How does an antibody hold a surface on which water competes for so many of the contacts? The target, a helix-turn-helix transcriptional regulator from Microvirga, offers helices and loops that mix charged and small polar side chains with a few hydrophobic ones. A binder must cover the nonpolar parts while supplying partners for the polar groups it buries.

Target sequence: MMLTHQKLWQAIDTVAENCSLTASGLARKCGLDATTFNASKRISPDGRERWPSTETLSKVLEVAGMDLVAFGELVNSLPENPKPQPQKRRREIVQEAAKA

Starting antibody Fv: VH: EVQLQESGPSLVKPSQTLSLTCSVTGDLVKLKKWSWIRKFPGNKLEYMGYILNPSSIYYHPSLKSRISITRDTSKNQYYLQLNSVTTEDTATYYCARGLLAYWGQGTSVTVSS VL: DIVLTQSPATLSVTPGDSVSLSCRASQSVDEGLHWYQQKSHESPRLLIKYANTLESGIPSRFSGSGSGTDFTLSINSVETEDFGMYFCQQSYTDSSTFGGGTKLEIK

Nothing here is measured in a laboratory: structures and outcomes alike are computed. Binder residues are marked HC (heavy chain) or LC (light chain), and unmarked residues belong to the target. Numbering runs sequentially along each chain. Each design is built on and compared with the incumbent, the best design so far.

Would HC G98M/D27G with LC S91P strengthen the predicted grip on the target?

Result: No, the modelled grip weakens. Beforehand, HC Gly98 grazes target Glu17, LC Ser91 grazes Ser20, and HC Asp27 has no lasting contact. The variant cannot be placed reliably. Crowding by methionine or altered loop flexibility could be responsible, but the replacements are not separated.

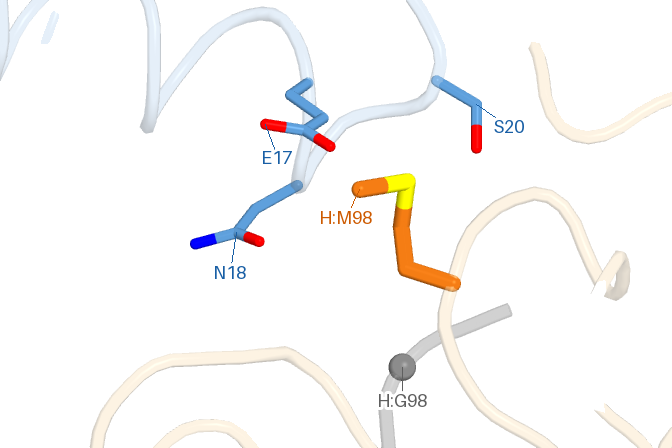
HC G98M near target Glu17, Asn18 and Ser20, with old side chains gray, new ones orange and target residues blue in all close-ups. Dashes in these pictures mark polar contacts in a single prediction; the description keeps to bonds found in a majority of the models.

Weaker or stronger in prediction: the binder with HC K30Y/G98H/L99Y?

Result: Weaker. In the incumbent, HC Lys30 and HC Gly98 only brush Glu73 and Glu17, respectively, and HC Leu99 has no regular partner. No dependable binding mode emerges afterward, perhaps because adjacent rings overfill CDR-H3.

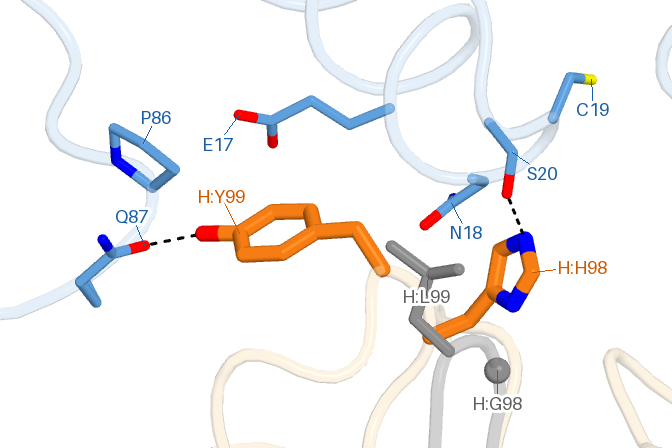
HC L99Y/G98H with target Glu17, Asn18, Cys19, Ser20, Pro86 and Gln87.

How is the design with HC L52H/G98H and LC E31Q predicted to bind, compared with the incumbent?

Result: More weakly. HC Leu52 originally rests against Asn18, and LC Glu31 hydrogen-bonds to Thr22. Both contact residues change while HC Gly98 again gains bulk, and the resulting pose is too uncertain to single out a cause.

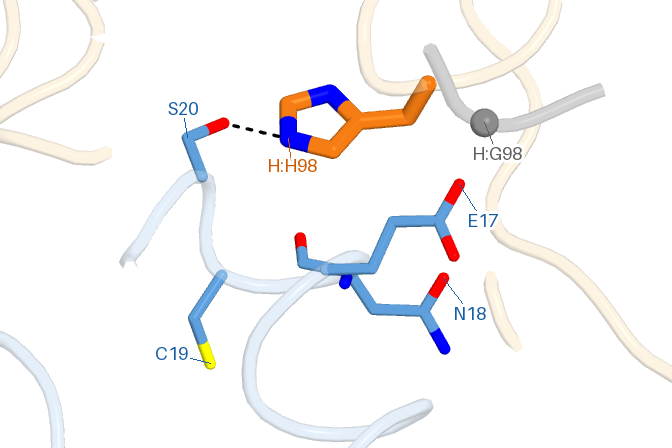
HC G98H beside target Glu17, Asn18, Cys19 and Ser20.

Might the HC K33Y design be expected to bind more poorly?

Result: Yes, poorer binding is expected. HC Lys33, in CDR-H1, hydrogen-bonds to Ser20 and, through its own backbone, to Asn18. Tyrosine yields no trustworthy pose, suggesting that a rigid ring suits this polar helix end less well than a long, flexible amine.

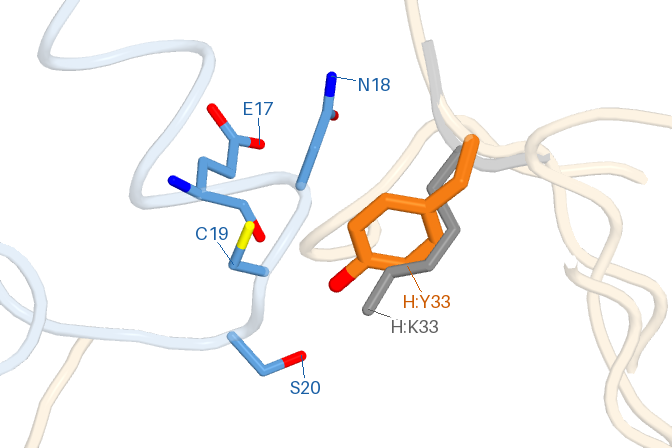
HC K33Y, overlaid on the earlier pose, with target Glu17, Asn18, Cys19 and Ser20.

Would HC L28I tighten the modelled hold on the target?

Result: No, predicted binding stays roughly where it was, and the starting design remains the incumbent. This CDR-H1 leucine has no persistent contact, and isoleucine only skims Ser77, so the swap probably changes little buried surface.

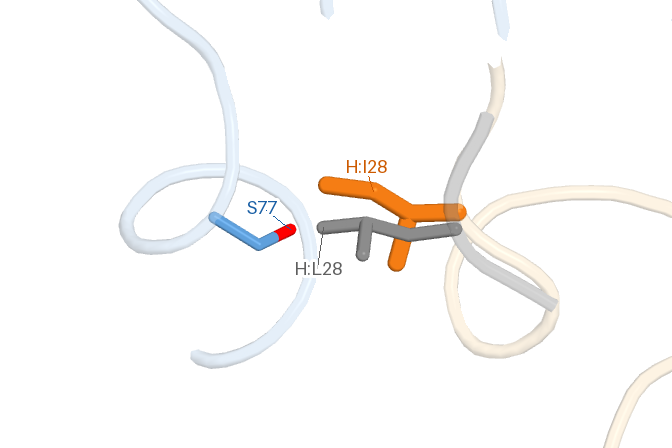
HC L28I near target Ser77, with the old binder overlaid on the new pose.

Is predicted binding weaker or stronger with HC L31F/K32Y and LC S91L?

Result: Much stronger, and this design becomes the incumbent. In CDR-H1, HC Phe31 keeps leucine's backbone hydrogen bond to Asn18 and its packing against Leu74 and Ser77, while also reaching Glu73. HC Tyr32 lies against Thr14 as lysine did, and LC Leu91 still just brushes Ser20.

The pose shifts, and the new incumbent has salt bridges from HC Lys30 to Glu73 and from HC Arg97 to Glu17. Broad aromatic faces plausibly cover the helices better, but no single replacement can take the credit.

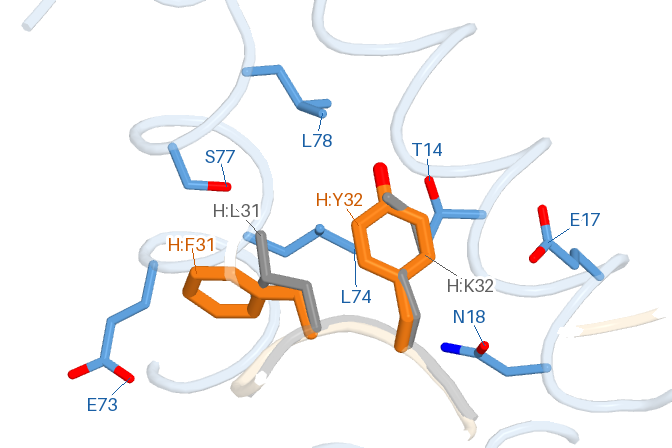
HC L31F/K32Y, overlaid in the new pose, with target Thr14, Glu17, Asn18, Glu73, Leu74, Ser77 and Leu78.

How does computed binding with HC Y32F/R97G and LC S56K compare with the incumbent's?

Result: It is weaker. The binder adopts a different pose, in which the ring at HC position 32 leaves Thr14 for Asn18 and Met66. Glycine cannot keep the salt bridge from HC Arg97 to Glu17, and LC Lys56 loses serine's packing and hydrogen bond at target Ala100. Any of these changes could contribute.

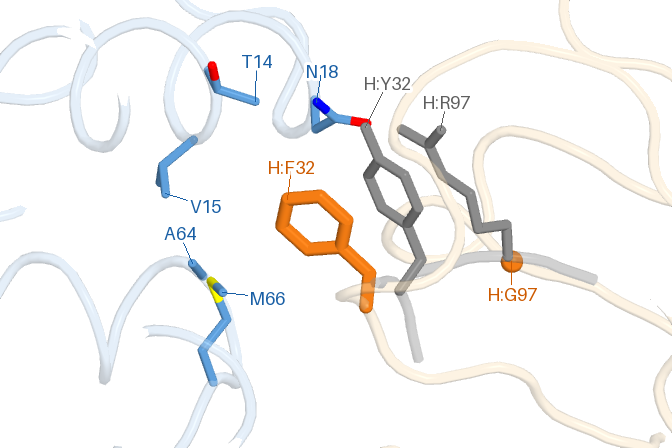
HC Y32F/R97G, overlaid in the new pose, with target Thr14, Val15, Asn18, Ala64 and Met66.

Might HC Y32F alone be expected to impair binding?

Result: Yes, it is predicted to bind more poorly. Phenylalanine retains the contact with Thr14 and adds one with Glu17, so the contacts do not explain the loss. The tyrosine hydroxyl appears useful even without an identified hydrogen bond to the target.

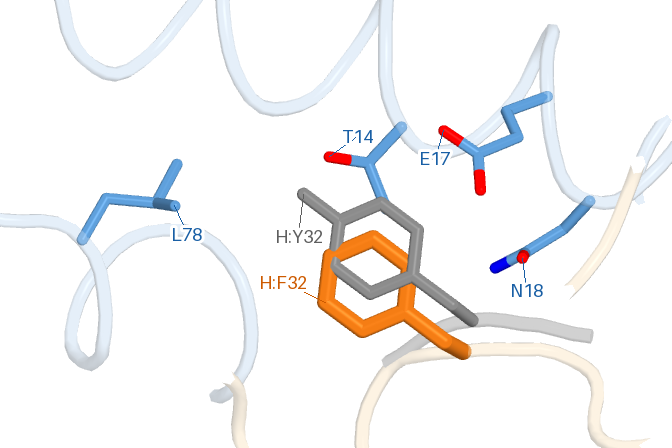
HC Y32F among target Thr14, Glu17, Asn18 and Leu78.

Would HC G98F with LC Y50R give a firmer predicted grip?

Result: No, the computed grip is far weaker. LC Tyr50, in CDR-L2, lies along Ser20, Leu21 and Thr22 and hydrogen-bonds to the Leu21 backbone. The variant finds no convincing pose. Arginine may cover that loop poorly, or phenylalanine may crowd the space near Glu17.

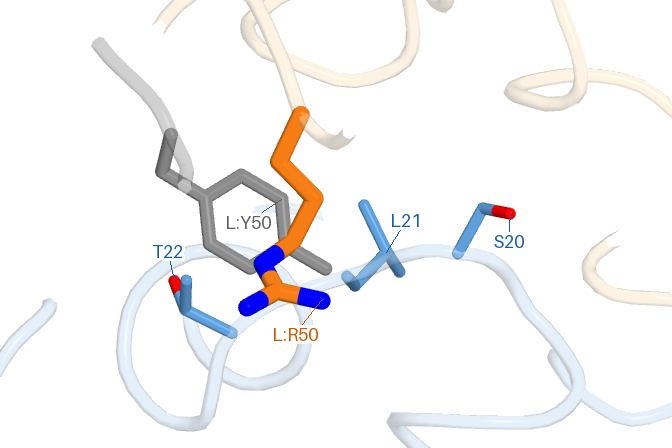
LC Y50R beside target Ser20, Leu21 and Thr22.

Weaker or stronger, as modelled: the binder with HC R97K and LC Y50I/E55V?

Result: Far weaker, with no reliable placement. LC Glu55 has no stable target contact, but HC Arg97 pairs with Glu17 and LC Tyr50 covers the loop from Ser20 to Thr22. Lysine keeps the charge without arginine's forked geometry, and isoleucine lacks tyrosine's ring and hydroxyl; either difference may matter.

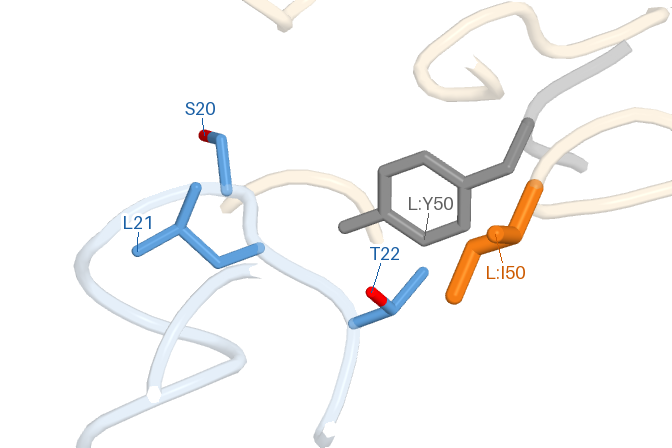
LC Y50I with target Ser20, Leu21 and Thr22.

How is the HC K30N design expected to bind relative to the incumbent?

Result: Much more weakly. HC Lys30 forms a salt bridge with Glu73, beside the patch covered by HC Phe31. With the shorter, neutral asparagine, the pose becomes uncertain, suggesting that this charge pair helps anchor CDR-H1.

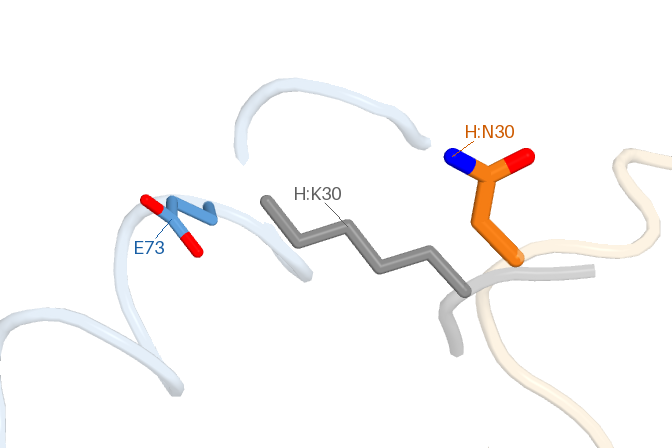
HC K30N near target Glu73.

Should poorer binding be expected from HC R97E?

Result: Yes, far poorer binding is predicted, and no credible pose remains. HC Arg97, at the base of CDR-H3, forms a salt bridge with Glu17. Reversing its charge presumably turns attraction into repulsion.

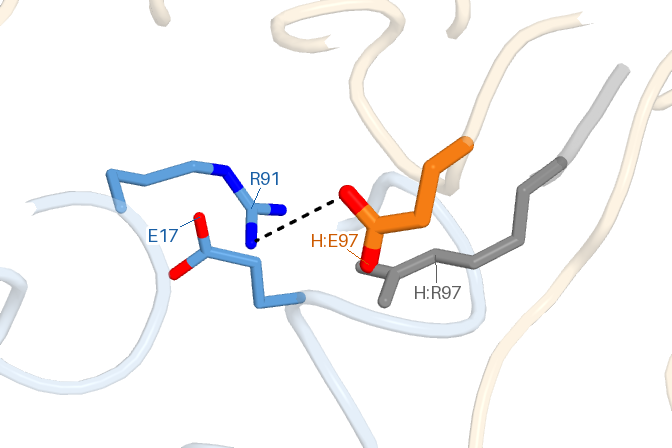
HC R97E with target Glu17 and Arg91.

Would HC L28F/K30E/G98K strengthen the computed hold?

Result: No, predicted binding weakens greatly and the placement is unresolved. HC Leu28 and HC Gly98 make only glancing contacts beforehand, whereas HC Lys30 pairs with Glu73. Losing that pair is a likely cause, consistent with HC K30N, although the other replacements may contribute.

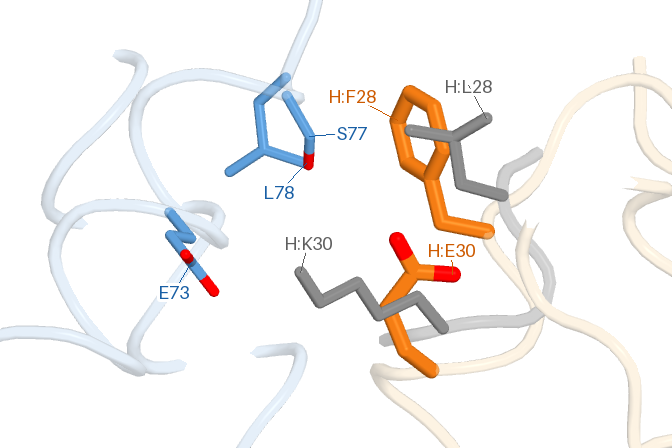
HC K30E/L28F, overlaid on the earlier pose, with target Glu73, Ser77 and Leu78.

Weaker or stronger in prediction: the binder with LC E55Q?

Result: Neither; it fares about the same, and the incumbent stays. Neither glutamate nor glutamine at this CDR-L2 position consistently meets the target, so the charge seems to matter little.

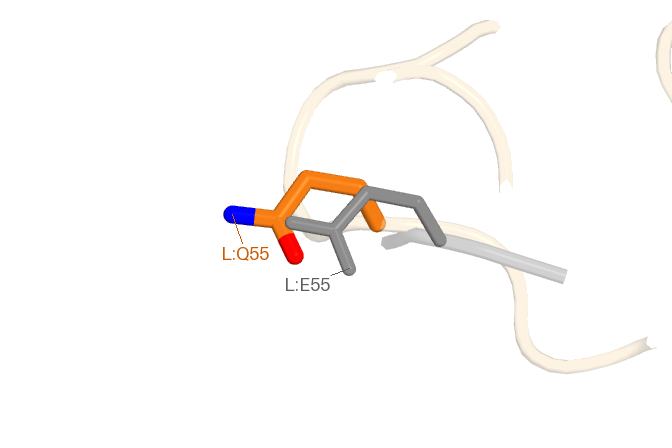
LC E55Q, with no target residue near enough to draw.

How does the HC L99S design compare with the incumbent in modelled binding?

Result: It is predicted to bind more tightly and becomes the incumbent. Leucine in this CDR-H3 position lightly touches Glu17 and Ser20, while serine brushes only Glu17. A small polar side chain may fit these polar surroundings more easily, though no new bond accounts for the gain.

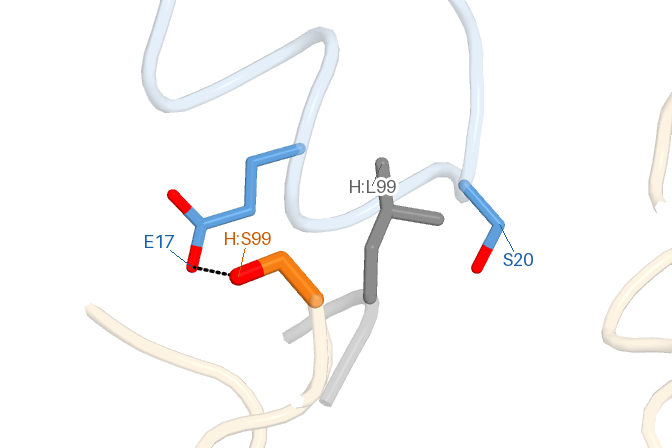
HC L99S near target Glu17 and Ser20.

Might the LC A51I design be expected to bind more poorly?

Result: No, better binding is expected, and the replacement is carried forward. Neither alanine nor isoleucine here in CDR-L2 keeps contact with the target, but LC Leu91 now settles against Ser20. The benefit may be indirect, with added bulk adjusting how the LC loops sit.

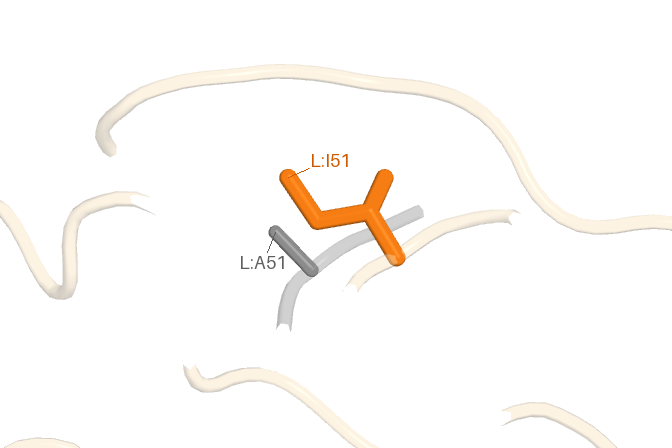
LC A51I, with no target residue within drawing range.

Would HC L28S/L52N strengthen the predicted grip?

Result: Yes, modelled binding strengthens, making this design the incumbent. HC Ser28 gives up leucine's faint contact with Ser77. In CDR-H2, HC Asn52 hydrogen-bonds to the backbone of Asn18, a residue that leucine only leaned against.

The pose shifts, bringing HC Pro54 against Met66 and Ala70 and pairing LC Asp30 with Arg28 in a salt bridge. An amide plausibly suits the exposed backbone near a helix end, but the two replacements are only tested together.

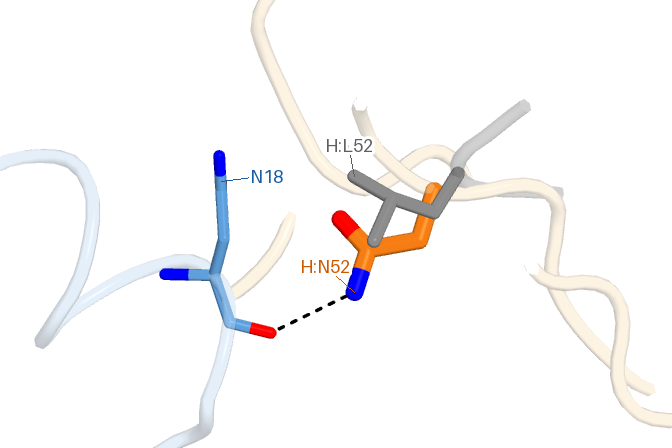
HC L52N beside target Asn18.

Is computed binding weaker or stronger with HC K33N?

Result: Much weaker, so the incumbent stands. HC Lys33 lies against Asn18 and maintains its hydrogen bonds to Asn18 and Ser20; asparagine gives no dependable pose. Since tyrosine also loses here, hydrogen-bonding ability alone seems insufficient, and lysine's flexible reach or charge probably matters.

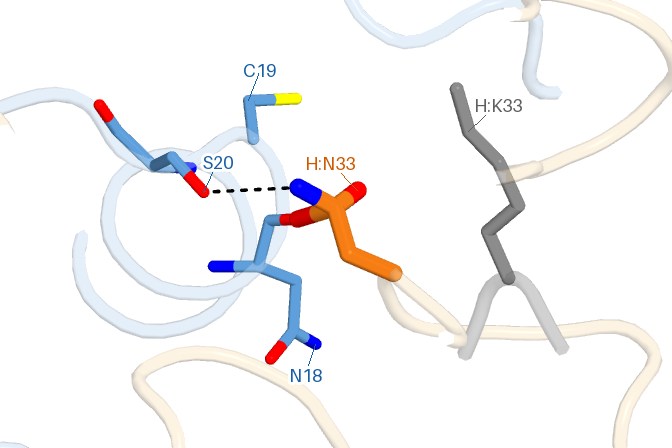
HC K33N with target Asn18, Cys19 and Ser20.

The best design overall carries HC L28S/L31F/K32Y/L52N/L99S and LC A51I/S91L. Its interface is confidently modelled, and it is predicted to bind far better than the start.

Final sequences: VH: EVQLQESGPSLVKPSQTLSLTCSVTGDSVKFYKWSWIRKFPGNKLEYMGYINNPSSIYYHPSLKSRISITRDTSKNQYYLQLNSVTTEDTATYYCARGSLAYWGQGTSVTVSS VL: DIVLTQSPATLSVTPGDSVSLSCRASQSVDEGLHWYQQKSHESPRLLIKYINTLESGIPSRFSGSGSGTDFTLSINSVETEDFGMYFCQQLYTDSSTFGGGTKLEIK

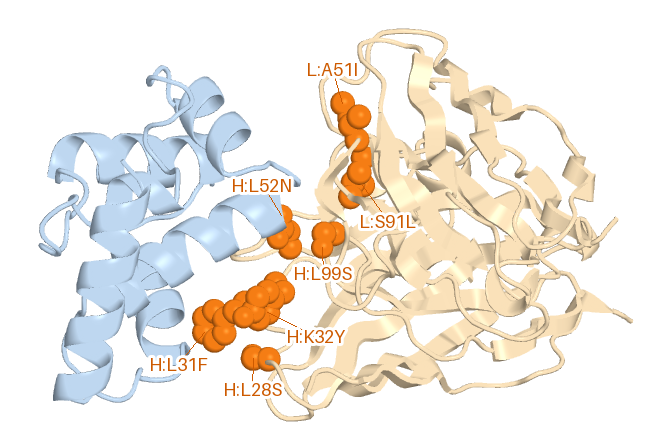
The whole final complex, with the target pale blue, the binder pale orange and side chains that differ from the start as orange spheres.

For this target, the predictions favor aromatic packing flanked by complementary charges. Long, positive side chains at HC Lys30 and HC Arg97 meet Glu73 and Glu17, while acidic LC Asp30 and LC Glu31 meet Arg28. HC Phe31 covers Glu73, Leu74 and Ser77, and HC Tyr32, preferred over phenylalanine, covers Thr14. HC Pro54 adds nonpolar contact with Met66 and Ala70.

Along the stretch from Asn18 to Thr22, they favor hydrogen bonds from HC Lys33, HC Asn52 and LC Glu31, supported by packing from LC Tyr50 and LC Leu91. Small, polar HC Ser99 and hydrophobic LC Ile51 help with little or no direct contact. The predictions argue against neutralizing or reversing the positive anchors and against replacing HC Lys33. They also suggest leaving HC Gly98 small and LC Tyr50 aromatic, although that evidence comes only from combined replacements.